The binder in this story covers a patch of helices, strands and loops on a bacterial cyclic nucleotide-binding domain. Helices from both ends of the target chain offer aromatic, aliphatic and charged side chains. Between and beside them run strands and loops rich in small residues, which leave the backbone within reach.

Target sequence: DDKVAFLSAHPIFREIDRDALTQLCQYAKTRKFRKGAVVFSKGDPGDRLLLVMSGTVKIGVSAASGRSTIFNLVAAGALFGEIAFLDGSARTADAVANTACEILTFDKRDFLPFMQSQPVLLMKFIELLCQRLRWV

The binder is a nanobody, and it starts as: QVQLAETGGGLVQPGGARTLSCAASESLDSLFAMGWYRQAPGKPRELVAEINIAGSKNYGDSLKGRFTISRDNAANTVNLQMNNLAPEDTALYYCNATKLKDYPGYIYWGQGTQVTVSS

The two are predicted to dock like this:
């Protein structure tokens, strides 16, 4: 299964048992986006965690004037949408496909219990958040 | 620092074929994804093909079926086979790679190799 192989190679997920990853992948949905397509908008509910399987996604905001500010460009392997997902808030930025991209999505109802059952995954998320704080 | 070296560019006749290769300074197993982008004069850089560490492939919308990406672990290269080339495929072709461990998935680029399809 391509999803299981992808996660097994991923630095955050690779220490998780293959059987557990197989169960996780049964909840995952693959979404395809054309260049320019909106993945989510600022203010949307943050009920999904997203993982780039291929291509790139722009993270940013648009002002009422029509101008936009790009915060970050995320590529294959990157997790995003984690802030709203973890703290229950609305999305803090727009996510727009920068190229044709394929994104793996996890519903909070499925992923949160899984993460709670896998302490190693929790530690990996903490490490990721720490790394992001050091670079802000 | 990952270094990427593209080879295989040059002049090609319409309808012709060409294989581009990208050699990485690190094992392909340490790179989460590698791929090819292209940029024609006056146009933005666009995805051509990408292959991730699990072997899954992704192609740009208009390019699927003529171009094929593959990994060659023995040669430590990622290759792009281009068939039935047309003048609109003329561009500077860039290899890229994504490495996740260092923060938060750095993207490394090669210097590019020119492919010119004669009209």
């Amino acid at each position: 299964d391509d999803k299981v192989a992808f996660l097994s190679a991923h630095p955050i997920f690779r220490e998780i048992d293959r059987d557990a990853l197989t169960q996780l992948c049964q909840y995952a949905k693959t979404r395809k986006f054309r260049k320019g397509a909106v993945v989510f908008s600022k203010g949307d509910p943050g009920d999904r965690l997203l993982l780039v399987m291929s291509g790139t996604v722009k993270i940013g905001v648009s002002a009422a004037s029509g101008r936009s500010t790009i915060f970050n460009l995320v590529a294959a392997g990157a997790l995003f949408g984690e802030i709203a997902f973890l703290d229950g808030s609305a999305r803090t930025a727009d996510a727009v496909a920068n190229t044709a991209c394929e994104i793996l999505t996890f519903d909070k109802r499925d992923f949160l219990p899984f993460m709670q059952s896998q302490p190693v995954l929790l530690m990996k998320f903490i490490e990721l958040l720490c790394q992001r704080l050091r670079w802000v | 620092q990952v270094q990427l070296a593209e080879t295989g560019g040059g002049l090609v006749q319409p309808g012709g074929a060409r294989t581009l290769s990208c050699a990485a300074s690190e094992s392909l197993d340490s790179l989460f994804a590698m791929g090819w982008y292209r940029q024609a004069p006056g146009k933005p850089r666009e995805l051509v093909a990408e292959i991730n560490i699990a072997g899954s492939k992704n192609y740009g919308d208009s390019l699927k079926g003529r171009f094929t990406i593959s990994r060659d672990n023995a040669a430590n290269t990622v290759n792009l086979q281009m068939n039935n080339l047309a003048p609109e495929d003329t561009a500077l072709y860039y290899c890229n790679a994504t490495k996740l461990k260092d923060y938060p998935g750095y993207i490394y680029w090669g210097q590019g190799t020119q492919v010119t399809v004669s009209s």

Residues are numbered sequentially along each chain, without an antibody numbering scheme. Every structure and outcome here is a computer prediction, not a laboratory measurement.

At the start, the binder's CDR1 loop places Phe32 against target Phe6, His10, Ala76 and Gly77. CDR2 covers the target's first helix and the strand around Ser54, while framework residues Tyr37 and Leu47 rest on target Thr99. CDR3 spans from target Pro11 and Ala75 to the last helix. Each new design makes substitutions in the best design so far and is compared with it.

Problem: How does predicted binding shift, if at all, with Tyr103Glu and Pro104Arg in CDR3?

Solution: It shifts upward. Tyr103 lay along target Gln131, Arg132 and Trp135, whereas Glu103 sits against Ile12 and Leu128. Pro104 only grazed target Ala78, but Arg104 reaches Trp135. Arginine's flat, charged tip suits an aromatic ring, and losing proline may free the loop to rearrange. This design cannot divide the credit, and both substitutions carry forward.

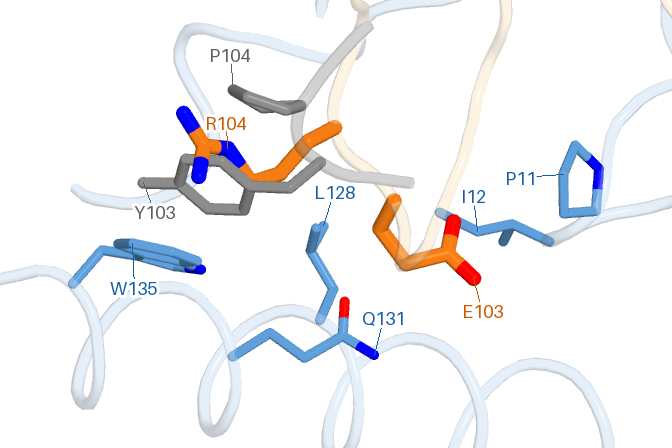
Tyr103Glu and Pro104Arg near target Ile12, Leu128 and Trp135, with the old binder laid onto the new pose, old side chains in gray, new ones in orange and target residues in blue. These views use one predicted model apiece and draw its polar contacts as dashes; the text goes by what most predictions agree on, which may be fewer bonds.

Problem: Is the Tyr59Phe design predicted to bind more tightly than the best design so far?

Solution: No, predicted binding is essentially unchanged. Either ring at this CDR2 position only brushes target Ala100, so the hydroxyl apparently contributes little. Tyr59 stays.

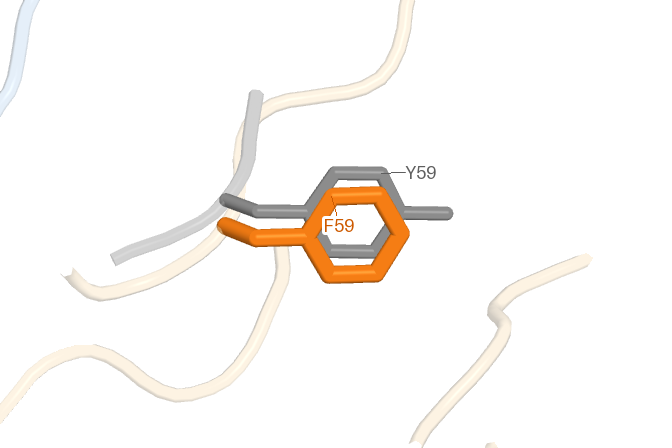
Tyr59Phe, with no target residue close enough to draw.

Problem: Does Arg104Leu impair modelled binding?

Solution: Yes, modelled binding is impaired. Leucine still meets target Trp135, and binder Thr98 gains a contact with target Ala75. Simply touching the tryptophan seems insufficient: arginine may offer an attraction between its positive charge and the ring that leucine cannot. Arg104 stays.

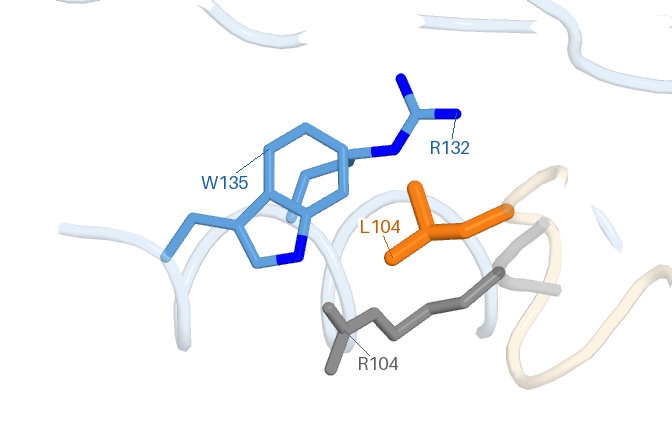
Arg104Leu beside target Arg132 and Trp135.

Problem: What happens to expected affinity when Asn58Ile and Arg104Val are introduced?

Solution: Expected affinity falls. In CDR2, Asn58 hydrogen-bonded to target Ser54 and the backbone of Ala100. Isoleucine stays against Ser54 but can make neither bond. Val104 still touches target Trp135, again without a charge. New hydrogen bonds, from binder Asn52 to target Ser54 and binder Glu103 to target Gln131, do not make up the difference. Either substitution could be responsible, and neither is kept.

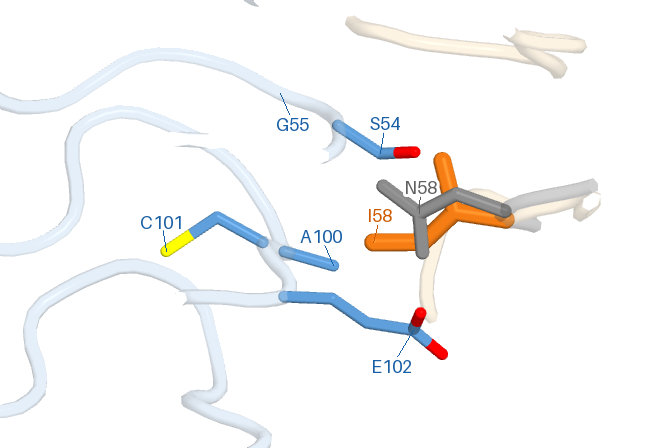
Asn58Ile beside target Ser54, Gly55 and Ala100.

Problem: How does predicted affinity change with Tyr59Asp?

Solution: It holds steady. The faint contact with target Ala100 disappears, and aspartate finds no lasting partner. A position that accepts both a ring and a small acid is probably outside the working interface. Tyr59 remains.

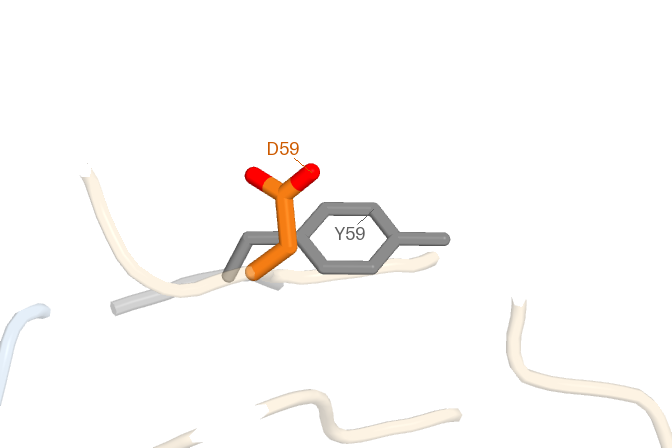
Tyr59Asp, with no target residue near enough to show.

Problem: Is the Glu103Tyr design predicted to bind better or worse than the best design so far?

Solution: Better, and it is kept. The restored tyrosine does not return to its original site. It keeps glutamate's contacts with target Ile12 and Leu128, adds Pro11, Glu127 and Gln131, and hydrogen-bonds to Glu127. A ring with a polar tip plausibly suits this greasy patch with an acidic rim better than another acid does. Binder Thr98 also settles against target Ala75 and Ala76.

This design differs from the start only by Pro104Arg, so that substitution is a predicted gain by itself.

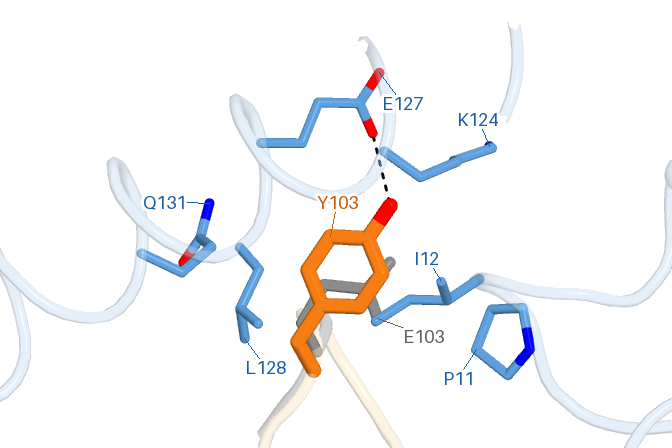
Glu103Tyr among target Pro11, Ile12, Glu127, Leu128 and Gln131.

Problem: Which way, if any, do Asn52Ser and Ile53Asp move predicted binding?

Solution: Sharply downward, and the binder can no longer be placed with confidence. In CDR2, Asn52 lay against target Phe6 and hydrogen-bonded to the backbone of Met53, while Ile53 covered Phe6 and Ala9. Serine may be too short for that bond, and aspartate would bring charge to a nonpolar surface. Without a reliable pose these remain guesses, and both substitutions are dropped.

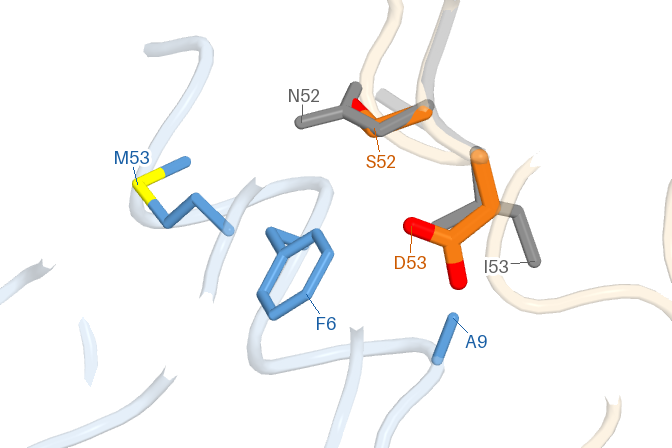
Asn52Ser and Ile53Asp, with the variant laid onto the earlier design's pose beside target Phe6, Ala9 and Met53.

Problem: Does Phe32Met give tighter modelled binding than the best design so far?

Solution: Yes, much tighter, and it is kept. Phenylalanine touched target Phe6, Ala9, His10, Pro11, Ala76 and Gly77. Methionine retains only Phe6, Ala76 and Gly77, and binder Tyr103 loses touch with target Gln131. The contacts alone do not explain the gain. Perhaps a slim, flexible chain fits between the helix and the small residues opposite more comfortably than a rigid ring.

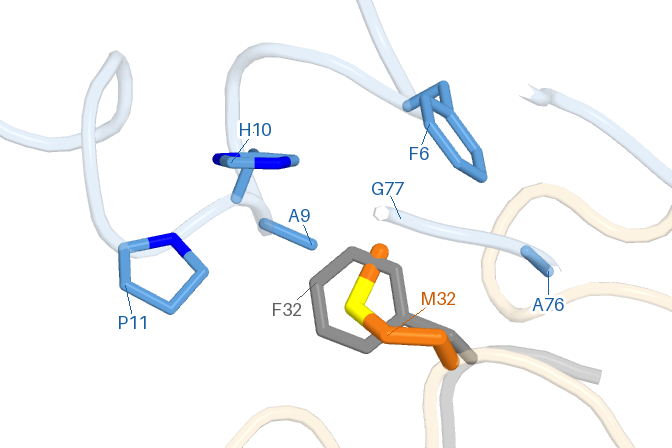
Phe32Met among target Phe6, His10, Ala76 and Gly77.

Problem: Does Asn58Asp impair predicted binding?

Solution: Yes, severely. Aspartate hydrogen-bonds to target Ser54 but loses asparagine's bond to the Ala100 backbone, and binder Ser56 loses its bond to target Asp2. The two side chains are nearly the same shape, so charge is the likely problem, especially with target Glu102 nearby. Asn58 stays.

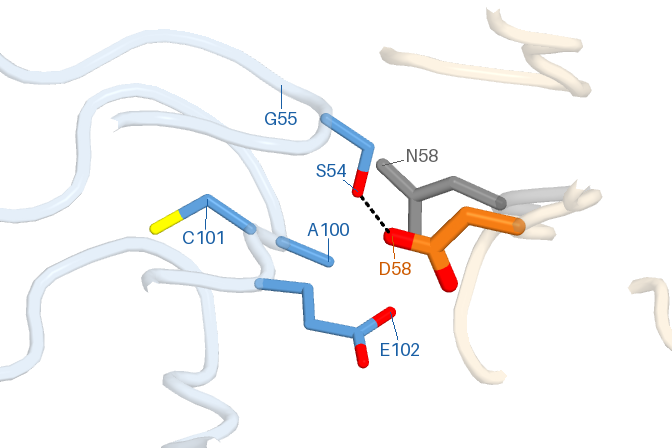
Asn58Asp near target Ser54, Ala100 and Glu102.

Problem: What do Glu50Asn and Tyr59Ile do to computed affinity?

Solution: Computed affinity falls. In CDR2, Glu50 rested on target Ser54 and hydrogen-bonded to the Gly55 backbone. The shorter asparagine hardly reaches either, and Ile59 makes no lasting contact. Binder Tyr37 and Leu47 also come away from target Thr99. Binder Ser56 trades its bond with target Asp2 for one with Glu102, and binder Asn58 bonds to target Ser54.

Since position 59 tolerated earlier changes, Glu50Asn is the likelier cause, though it is not tested alone. Neither is kept.

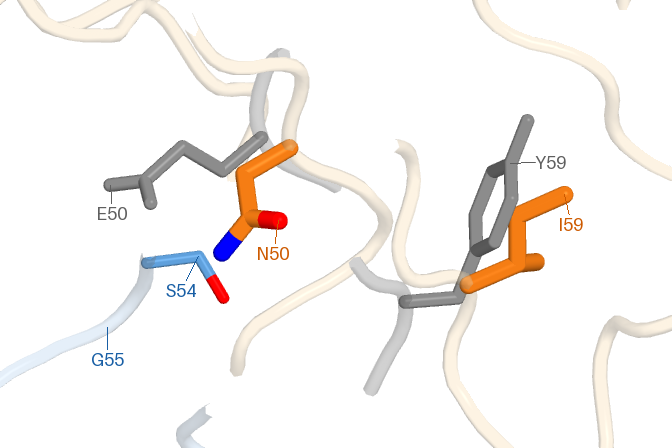
Glu50Asn and Tyr59Ile, with target Ser54 and Gly55.

Problem: What change in predicted affinity results from Ala54Val and Tyr103Val?

Solution: Predicted affinity holds steady. In CDR2, Val54 touches target Ala5 and Phe6 just as alanine did. Val103 keeps target Ile12 and Leu128 but gives up the hydrogen bond to Glu127. Elsewhere, binder Met32 gains target His10, while binder Asn58 and Arg104 slip off target Ser54 and Trp135, respectively. Nonpolar contact may be enough at 103, or the substitutions may offset each other. Neither carries forward.

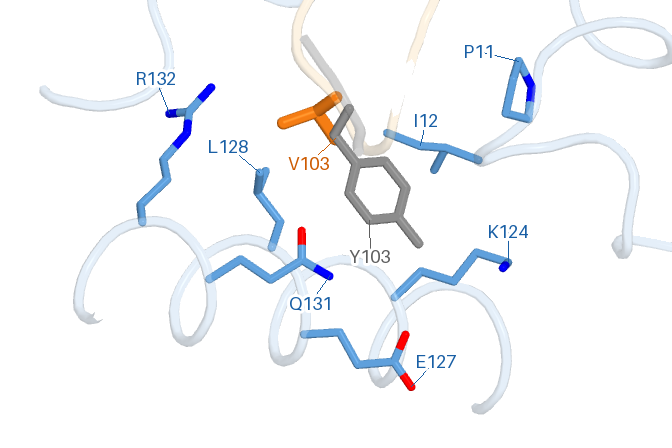
Tyr103Val near target Ile12, Glu127 and Leu128.

Problem: With Met32Phe and Tyr103Phe, is binding expected to be better or worse?

Solution: Much worse. Phe32 regains target His10 and Pro11. Phe103, lacking the hydroxyl, leaves target Glu127 and shifts toward His10, Phe13, Leu79 and Lys124, forming a backbone hydrogen bond with Leu79. Binder Asp102 pairs with target Lys124 but also approaches the like-charged Glu127, and CDR2 loses contacts with target Ala5 and Phe6.

Undoing the favorable Met32 probably accounts for some of the drop, and the displaced CDR3 may add to it. Both substitutions are discarded.

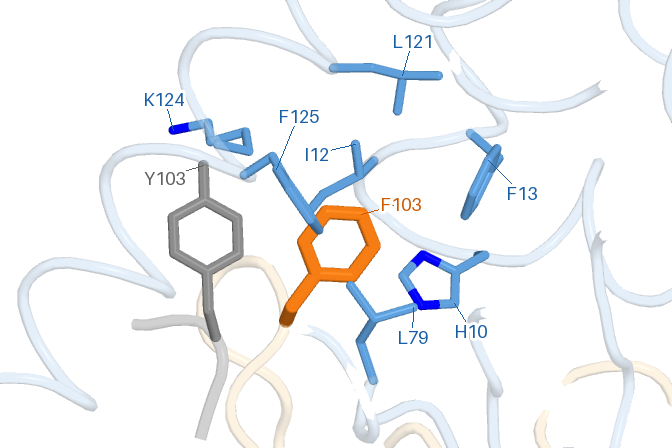
Tyr103Phe among target His10, Ile12, Phe13, Leu79 and Lys124.

Problem: How does modelled binding respond to Leu100Thr and Arg104Leu?

Solution: It shifts downward. In CDR3, Leu100 covered target His10, Pro11 and Gly77, whereas the smaller threonine reaches only Pro11. Leu104 again touches target Trp135. Binder Met32 picks up target His10, and binder Tyr103 adds target Lys124 and Gln131. Arg104Leu was already unfavorable alone, so the cost of threonine is uncertain. Neither is kept.

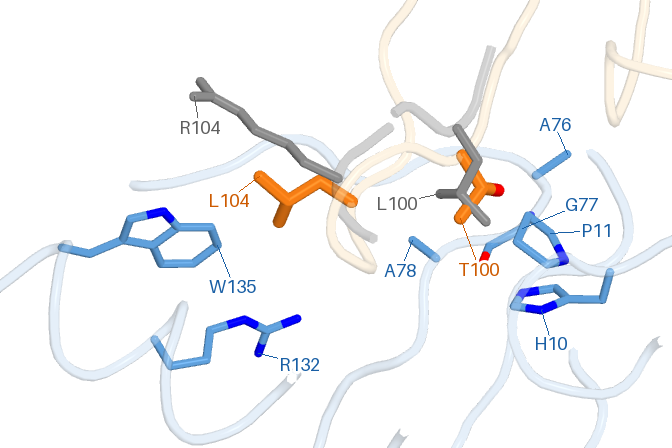
Leu100Thr and Arg104Leu, with target His10, Pro11, Gly77 and Trp135.

Problem: Is the Asn58Val design predicted to bind more tightly than the best design so far?

Solution: No, it is predicted to bind about equally well. Valine gives up the hydrogen bond to the target's Ala100 backbone but nestles against Ser54 and Ala100, and binder Tyr103 regains target Gln131. The bond therefore looks replaceable, which supports charge as the trouble with aspartate here. Asn58 stays.

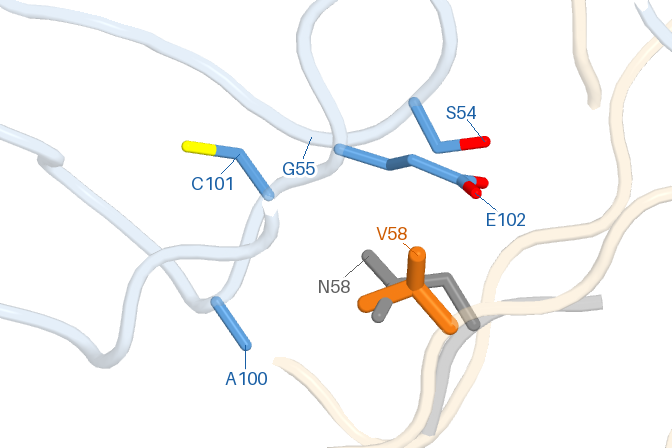
Asn58Val beside target Ser54 and Ala100.

Problem: Do Leu100Phe and Gly105Ala impair computed binding?

Solution: No, they improve it. Phe100 keeps leucine's contacts with target His10, Pro11 and Gly77 and extends to Ile12 and Ala78. Gly105 had no lasting partner, while alanine's methyl group meets target Ala75. Binder Met32 gains target His10 and binder Tyr103 gains target Lys124, though binder Asp102 leaves target Gln131.

Both substitutions plausibly bury more nonpolar surface, and alanine may also stiffen CDR3. Their effects cannot be separated, and they carry forward together.

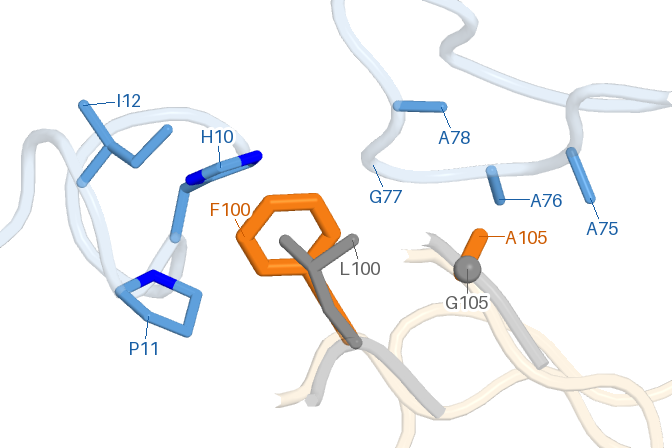
Leu100Phe and Gly105Ala against target His10, Pro11, Ile12, Ala75, Gly77 and Ala78.

Problem: What happens to expected affinity when Thr98Tyr and Tyr103Pro enter CDR3?

Solution: Expected affinity falls steeply. Thr98 sat on target Ala75 and Ala76. Tyrosine trades Ala76 for Thr56, and binder Ile107 loses target Ala75. Pro103 abandons target Ile12, Lys124, Leu128 and the bond to Glu127, lying instead along Gln131, Arg132 and Trp135, while binder Asp102 moves against target Leu128. Crowding at 98 and a reshaped loop at 103 could both contribute. Neither is kept.

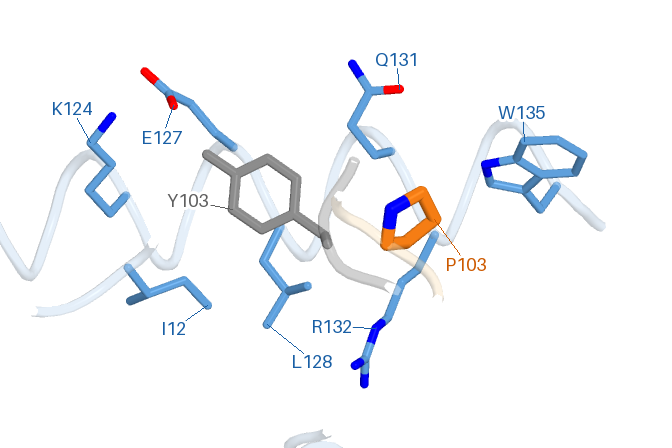
Tyr103Pro, with target Ile12, Glu127, Leu128, Gln131, Arg132 and Trp135.

Problem: How does predicted affinity change with Thr98Trp?

Solution: Predicted affinity falls. Like tyrosine, tryptophan touches target Thr56 and Ala75 and loses Ala76. Binder Ala105 and Ile107 both lose target Ala75, and binder Tyr37 loses target Thr99. The large ring seems to prop its neighbors away from the surface. Thr98 stays.

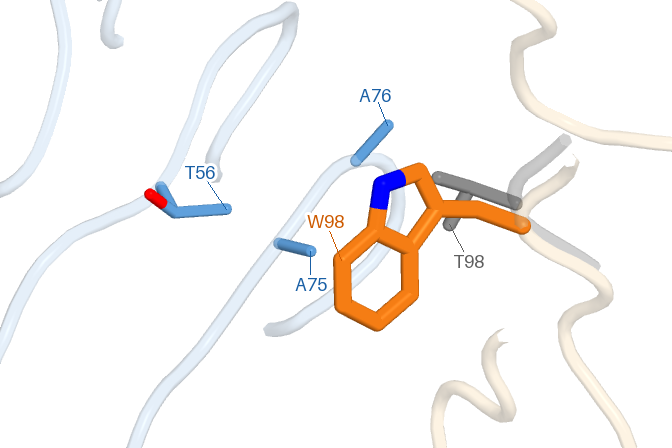
Thr98Trp beside target Thr56, Ala75 and Ala76.

The best design overall carries Phe32Met, Leu100Phe, Pro104Arg and Gly105Ala. It is predicted to bind far better than the start, with a confidently modelled interface.

Final sequence: QVQLAETGGGLVQPGGARTLSCAASESLDSLMAMGWYRQAPGKPRELVAEINIAGSKNYGDSLKGRFTISRDNAANTVNLQMNNLAPEDTALYYCNATKFKDYRAYIYWGQGTQVTVSS

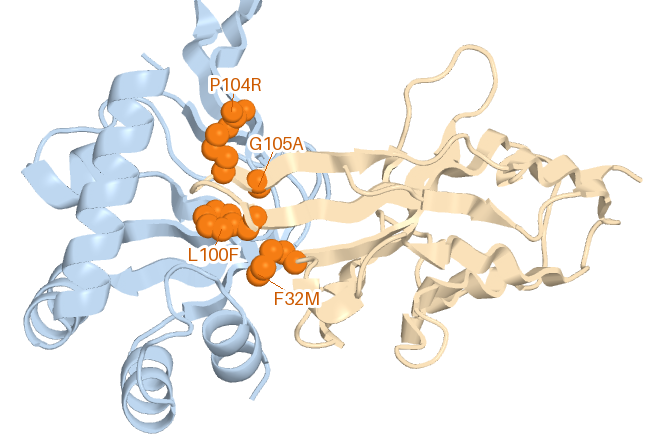
The whole final complex, with the target pale blue, the binder pale orange and side chains that differ from the start as orange spheres.

So what does this target want? In CDR1, the predictions favor flexible methionine over phenylalanine at 32, between target Phe6 and Ala76. In CDR3, they favor arginine over leucine or proline at 104, against target Trp135. Position 103 does well covering target Ile12 and Leu128, with tyrosine also reaching Glu127, although valine may suffice. Phe100 over the target's Pro11 loop and Ala105 against target Ala75 are favored as a pair. Position 98 is better left as compact threonine than given a large ring.

In CDR2, the predictions favor keeping Glu50 and Asn52, which bond to the target's backbone, and nonpolar Ile53 over target Phe6 and Ala9, though the evidence comes from paired substitutions. Position 58 accepts neutral asparagine or valine, while 59 seems to matter little. The predictions argue against an acid at 58, and probably at 53, and against added bulk that wins a new contact while lifting its neighbors off the target.